# Reshaping a minibinder for BirA, one round at a time

The target, from the bacterial bifunctional ligase/repressor BirA: MADSQSLRLVFCTAGVHDHITEYVAKRLQQEGYDAISPSMLNFLGTLDCGVNYGSEIARRLNVSRQMVAKTVKELCRVGYLEQVQAKGKQKQIVFTASGEALMSRVRHLLVQLDEVLCKRLGEATLNETLSTLEAIQALLSPEL

The starting binder, 63 residues long: STYEILKKLVDRFFEEIKKAKSKEEKEKIKKKYKEKLEEIEEKSDDPSYAGLFLIVQWAIEAN

Modelled complex:
């Protein structure tokens, strides 16, 4: 890879995100959640606990509304999401009870991963890394 | 994963571009890798990688 720190940062952060998602997906599949893919987990991770709207998800992920609709339809088919009739033009997207249980399991798996990372790297080192990444995000925010 | 495919493509691109001895060779390599990137993007079904595709395209064009 070129000697660009920003390019290395992009690939390092993308790689960490990818590997964490794969870690969670693999363990969920071992626990009987066969329909869950890394891409589905990425999508679910962007949702609010309450009500979600397809247009907001598309904007947040910088993807087409058509792609969001396709992913939502599949997650409804497998039972993790449902669409509820809204009072406005847009249907509301919410987690089913099964979807809420899935996300609770995801959170637990992330706590277990925290323990692995802290054991290998040390809590102080991990916290410093997170603080630096948060500082970089703040510096690059378009609202500054 | 899409990440691993893209990382390997970028690593190979920079390896080849460093060996190029002329502007013409560099442009040929850039065209080759832009085409490879387009093929990978057409097969991709994970929208979370859209930003990474854009960054890779930009990295190829900048060299």
């Amino acid at each position: 890879m070129a000697d660009s720190q920003s390019l290395r940062l992009v690939f390092c952060t993308a790689g960490v995100h990818d590997h964490i998602t794969e870690y969670v997906a693999k363990r969920l599949q071992q626990e009987g959640y066969d329909a869950i893919s890394p891409s589905m987990l990425n999508f679910l991770g962007t949702l609010d606990c309450g009500v979600n709207y397809g247009s907001e998800i598309a904007r947040r992920l910088n993807v087409s509304r058509q792609m969001v609709a396709k992913t939502v339809k599949e997650l409804c088919r497998v039972g993790y999401l449902e669409q509820v009739q809204a009072k406005g033009k847009q249907k509301q997207i919410v987690f089913t009870a099964s979807g809420e249980a899935l996300m609770s399991r995801v959170r637990h798996l992330l706590v277990q991963l925290d323990e692995v990372l802290c054991k290998r790297l040390g809590e102080a080192t991990l916290n410093e890394t997170l603080s630096t990444l948060e500082a970089i995000q703040a510096l690059l925010s378009p609202e500054l | 994963s899409t990440y691993e495919i893209l990382k390997k493509l970028v690593d190979r691109f920079f390896e080849e571009i460093k060996k190029a001895k002329s502007k013409e060779e560099k442009e040929k390599i850039k065209k080759k890798y832009k085409e490879k990137l387009e093929e990978i993007e057409e097969k991709s079904d994970d929208p979370s990688y859209a930003g990474l595709f854009l960054i890779v395209q930009w990295a190829i064009e900048a060299n």

The site is mostly helical. On the target, L7, V10, F11 and A14 offer a hydrophobic surface near the acidic D18 and E22. Elsewhere, polar S39, N42 and N62 accompany hydrophobic F43, L61, V63, M67 and V68. The binder approaches with helices 1 and 3 and the loop before helix 3.

Each round makes replacements in the binder and compares the result with the current lead, initially the starting design. All structures and outcomes are computed, and none has been confirmed by experiment.

## L6F, D46S and V56K

Binder L6 grazes the target's F11, V56 rests against it, and loop residue D46 meets target S39. Would this variant be a stronger or weaker candidate? Weaker, the prediction suggests. It has no reliable placement on the target. Putting lysine's charge against an aromatic ring is a plausible cost, though any of the three could be responsible.

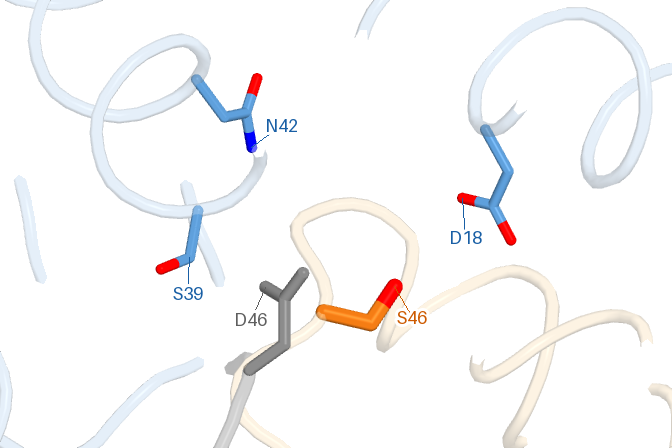
D46S near target D18, S39 and N42, with the old side chain gray, the new one orange and target residues blue. In every panel, a dashed line is a polar contact in that particular model; the text counts only contacts that most of the models share.

## Y3N and D46L

Y3, in helix 1, lies across the target's F11, A14, G15 and D18, while D46 touches target S39. What's the predicted binding outcome? A reduction, again without a dependable pose. Asparagine probably cannot cover the surface that tyrosine does, and leucine may suit the loop's polar surroundings poorly.

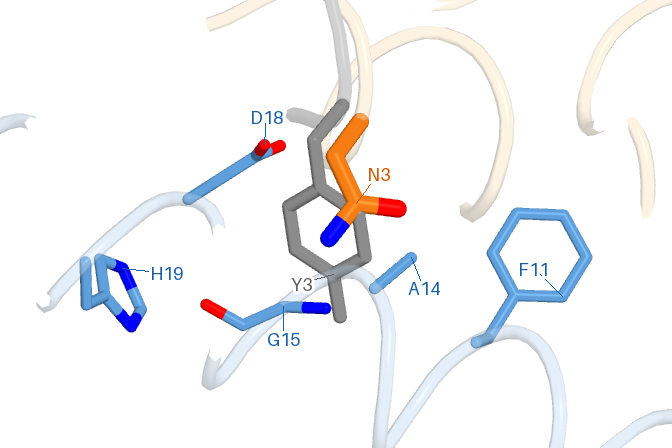
Y3N with target F11, A14, G15, D18 and H19.

## A50S

A50, in helix 3, has no lasting contact with the target. Is serine expected to enhance or reduce affinity? Neither. The variant's pose is uncertain, so there is no telling what the added hydroxyl does.

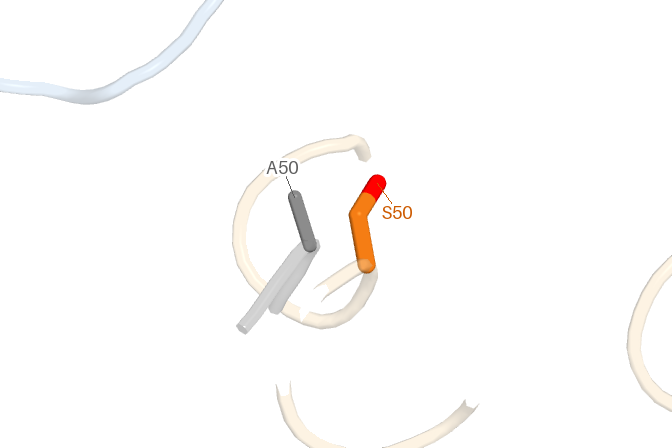
A50S, with no target residue close enough to draw.

## P47I

P47, in helix 3, sits against the target's V63 and M67. Does isoleucine bring stronger predicted binding? No, it roughly matches the lead. I47 also reaches target F43, a chemically sensible partner, but that contact yields no clear gain.

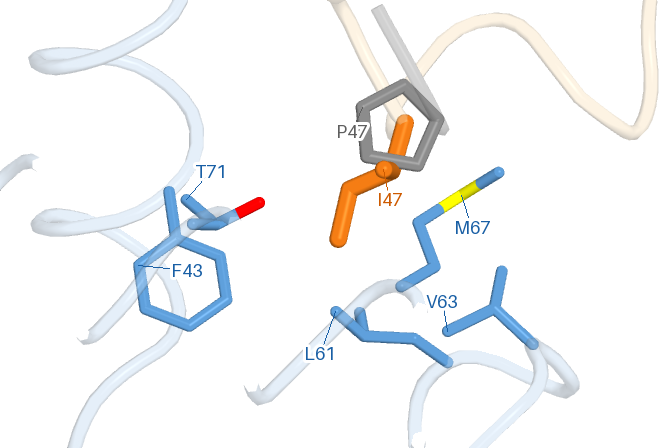
P47I with target F43, L61, V63, M67 and T71.

## Y3L and S48Y

Y3 covers the target's F11, A14, G15 and D18, and S48 in helix 3 hydrogen-bonds to target N42. What does this pair do to the modelled interaction? Nothing notable. L3 keeps target F11 and A14, Y48 bonds to target H17 instead, and binder S1 loses its bond to target D18. Gains and losses may cancel. The starting design remains the lead.

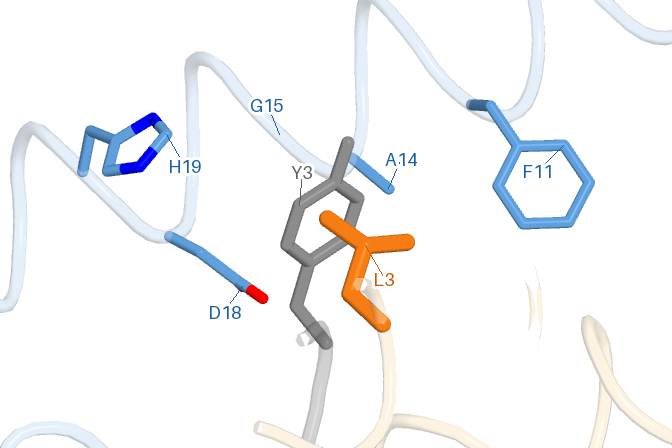
Y3L with target F11, A14, G15, D18 and H19.

## V10I, S48T and L54Q

Binder V10, in helix 1, touches the target's F11, S48 bonds to target N42, and L54 in helix 3 has no steady partner. Stronger candidate or weaker? Stronger, by prediction, and all three carry forward.

I10 stays on target F11, T48 nestles against target N42, and binder D46 gains a hydrogen bond to that asparagine. Q54 makes no steady contact. Slightly bulkier side chains may fit more snugly, but no single replacement can take the credit.

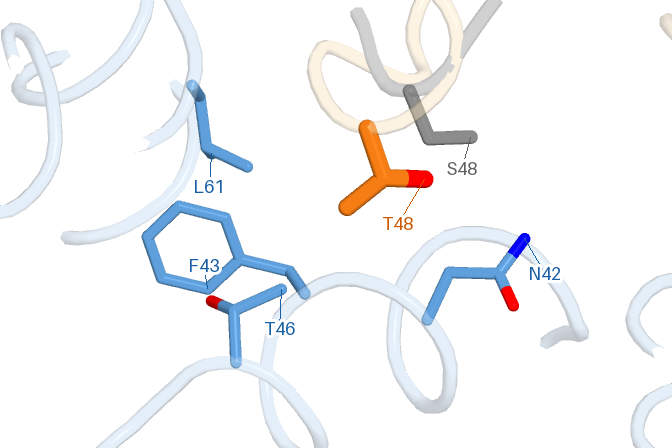
S48T with target N42, F43, T46 and L61.

## A50S and F53I

A50 now brushes the target's L61, N62 and V63, while F53 in helix 3 has no regular contact. What's the computed outcome? No meaningful shift, so the lead stands. Neither new residue engages steadily. Binder Y3 gains a bond to the backbone of target F11, perhaps offsetting D46's loss of target S39 and N42.

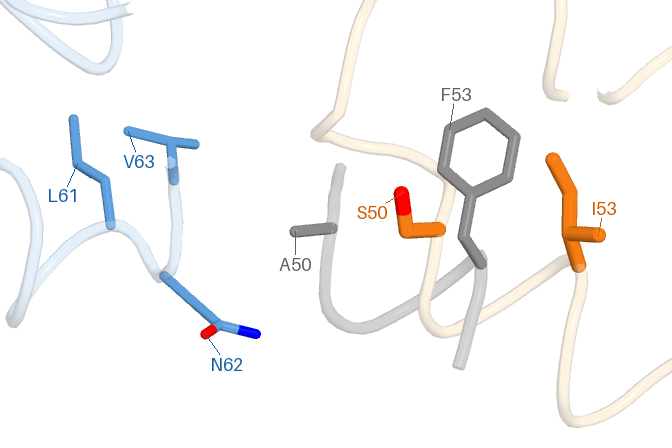
A50S and F53I with target L61, N62 and V63.

## W58A

W58, in helix 3, makes no steady contact with the target. Is alanine expected to enhance or reduce affinity? Enhance it, and this variant becomes the lead. A58 has no steady partner either, so contacts don't explain the gain. Alanine's preference for helices could contribute.

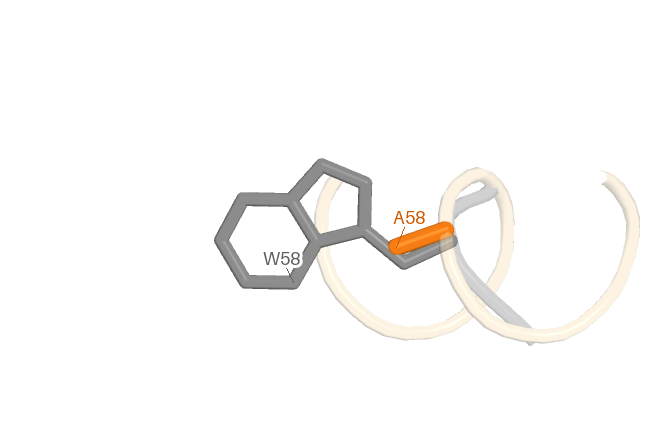
W58A, with no target residue near enough to show.

## E4S and D46H

E4, in helix 1, sits near the target's similarly charged D18. D46 touches target S39 and bonds to N42. Does this pair strengthen predicted binding? No, it weakens sharply, and no trustworthy pose emerges. Removing a repulsion ought to help, so suspicion falls on the loss of D46, though that replacement is not tested alone.

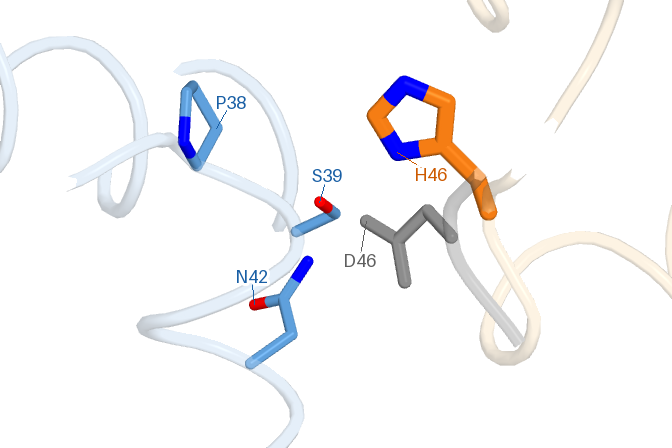
D46H with target P38, S39 and N42.

## Y49K

Y49, in helix 3, hydrogen-bonds to the target's D18. What does lysine do to the modelled interaction? It loosens it. K49 forms a salt bridge with that aspartate, but binder S1 loses its own bond there. An exposed salt bridge competes with water and may not repay the loss of the ring and a neighboring bond.

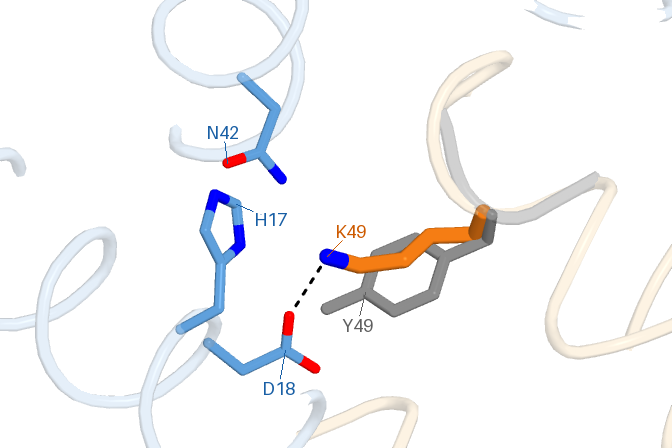
Y49K with target H17, D18 and N42.

## Y3V, K7E and L52E

Y3, K7 in helix 1 and L52 in helix 3 all touch the target's F11. Y3 also covers target A14, G15 and D18, and K7 reaches target M1. Would the variant be stronger or weaker? Far weaker, the prediction says, with no convincing placement. Shrinking the tyrosine while adding two carboxylates probably spoils the hydrophobic cover around F11.

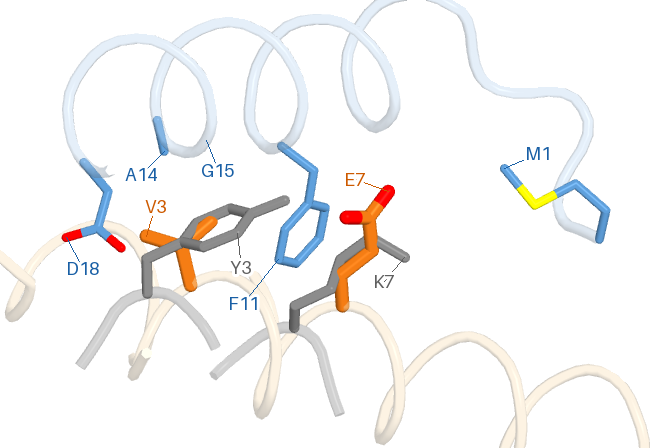
Y3V and K7E with target M1, F11, A14, G15 and D18.

## L6V, K7E and I55F

L6 skims the target's F11, K7 touches target M1 and F11, and I55 in helix 3 rests on target V10. What's the predicted outcome? A large reduction, with the pose unresolved. K7E is shared with the previous round, hinting that an acid fits badly here, but phenylalanine might also crowd the target.

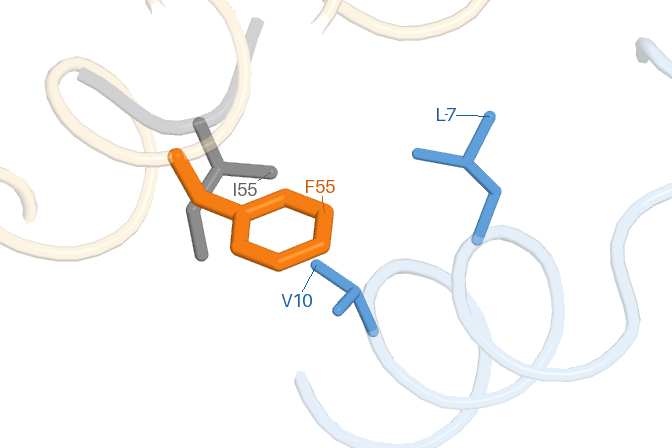
I55F with target L7 and V10.

## P47I and A50S

P47 now touches the target's F43, V63 and M67, and A50 lightly meets target L61, N62 and V63. Is the pair expected to enhance or reduce affinity? Enhance it, and both join the lead.

I47 adds target L61 and V68, S50 hydrogen-bonds to the backbone of target N62, and binder T48 shifts from target L61 to F43. Each replacement was neutral alone in the starting design, so they may depend on each other or on the intervening changes.

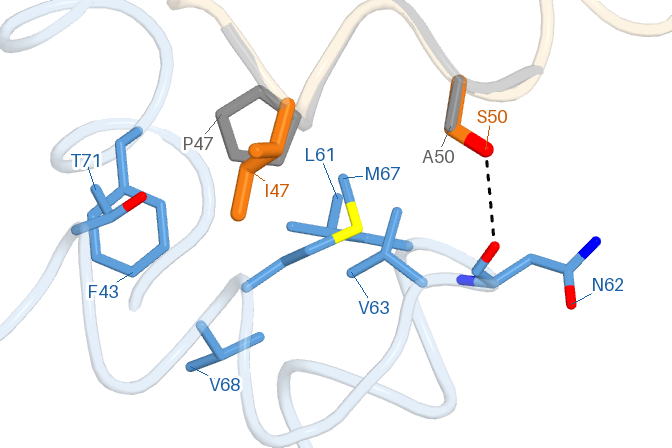
P47I and A50S with target F43, L61, N62, V63, M67, V68 and T71.

## E4D, K7L and I47V

E4 lies near the target's D18, K7 touches target F11, and I47 contacts target F43, L61, V63, M67 and V68. Does this set give stronger predicted binding? No, it is much weaker. D4 keeps the charge conflict and L7 keeps the F11 contact, but V47 no longer reaches target L61 or V68. Underfilling that patch is a likely contributor, although the other replacements may matter too.

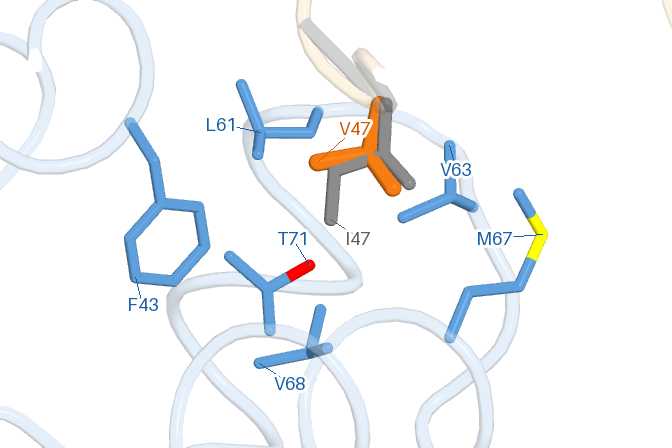
I47V with target F43, L61, V63, M67, V68 and T71.

## E4H and S44N

E4 still faces the target's acidic D18, and loop residue S44 has no steady partner. What happens to the modelled interaction? It tightens, and both replacements are kept. H4 hydrogen-bonds to target D18, while N44 makes no steady contact. Exchanging repulsion for a bond is the likeliest explanation, though a loop effect cannot be excluded.

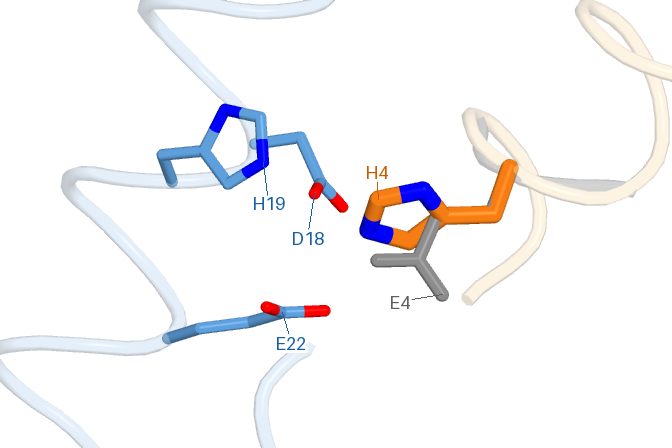
E4H with target D18, H19 and E22.

## F14M, Y49L and I55V

F14, in helix 1, lies against the target's M1, A2 and L7. Y49 now only grazes target D18 and N42, and I55 touches target V10. Stronger candidate or weaker? Weaker, as predicted binding goes.

M14 makes only faint contact, L49 has no steady partner, and V55 holds on to target V10. Binder H4 and Q54 lose their respective bonds to target D18 and N62. Thinner packing and lost bonds seem to outweigh new contacts elsewhere.

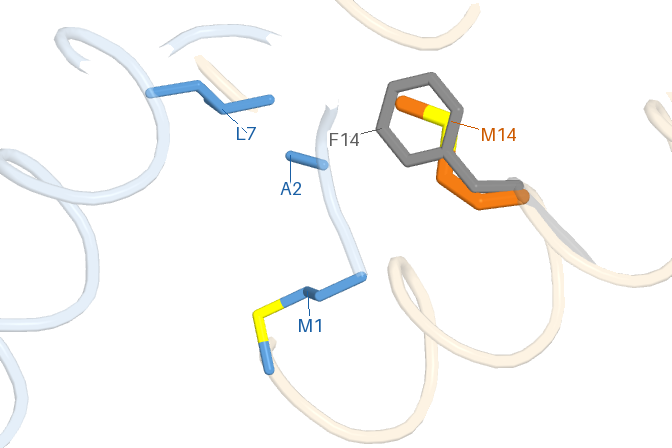
F14M with target M1, A2 and L7.

## I47F

I47 nests among the target's F43, L61, V63, M67 and V68. What's the computed outcome of phenylalanine here? A steep reduction. F47 gains target T46 but loses M67 and V68. Binder T48 gains a bond to target N42, but S50 and Q54 both lose theirs to target N62. The rigid ring probably fits badly enough to shift helix 3.

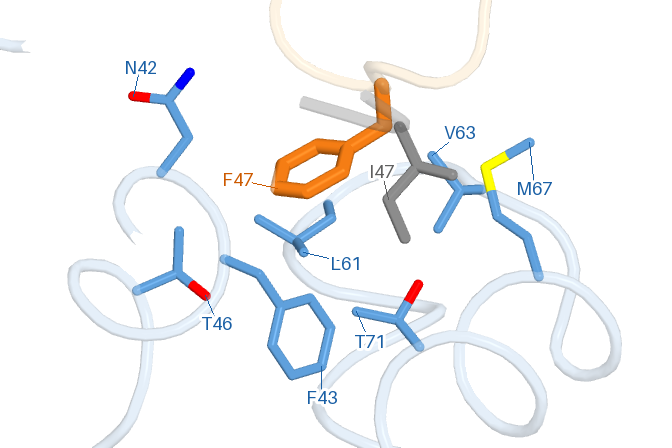
I47F with target N42, F43, T46, L61, V63, M67 and T71.

## What this target wants

The best design carries E4H, V10I, S44N, P47I, S48T, A50S, L54Q and W58A. Its predicted interface is confident, and its computed binding is far better than the start's.

Its sequence: STYHILKKLIDRFFEEIKKAKSKEEKEKIKKKYKEKLEEIEEKNDDITYSGLFQIVQAAIEAN

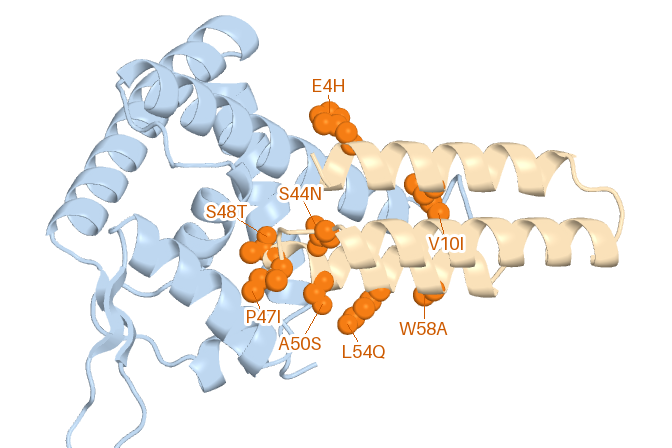
The final complex, with the target pale blue, the binder pale orange and changed side chains as orange spheres.

The predictions favor a hydrophobic cover for target F11, supplied by binder Y3, I10, L52, V56 and presumably the hydrocarbon stem of K7. Binder F14 and I55 extend it to target L7 and V10. At the target's F43, L61, V63, M67 and V68, they favor isoleucine at binder position 47: phenylalanine fares much worse, as does a variant containing valine.

Around these patches, they favor hydrogen-bonding partners: binder S1 and H4 for target D18, D46 for target N42 with T48 packed alongside, and S50 and Q54 for target N62. Away from the contacts, alanine beats tryptophan at binder position 58.

The predictions argue against lysine at binder position 49. More tentatively, since these changes came in groups, they discourage new charges around target F11, an acid facing target D18, and replacing binder D46.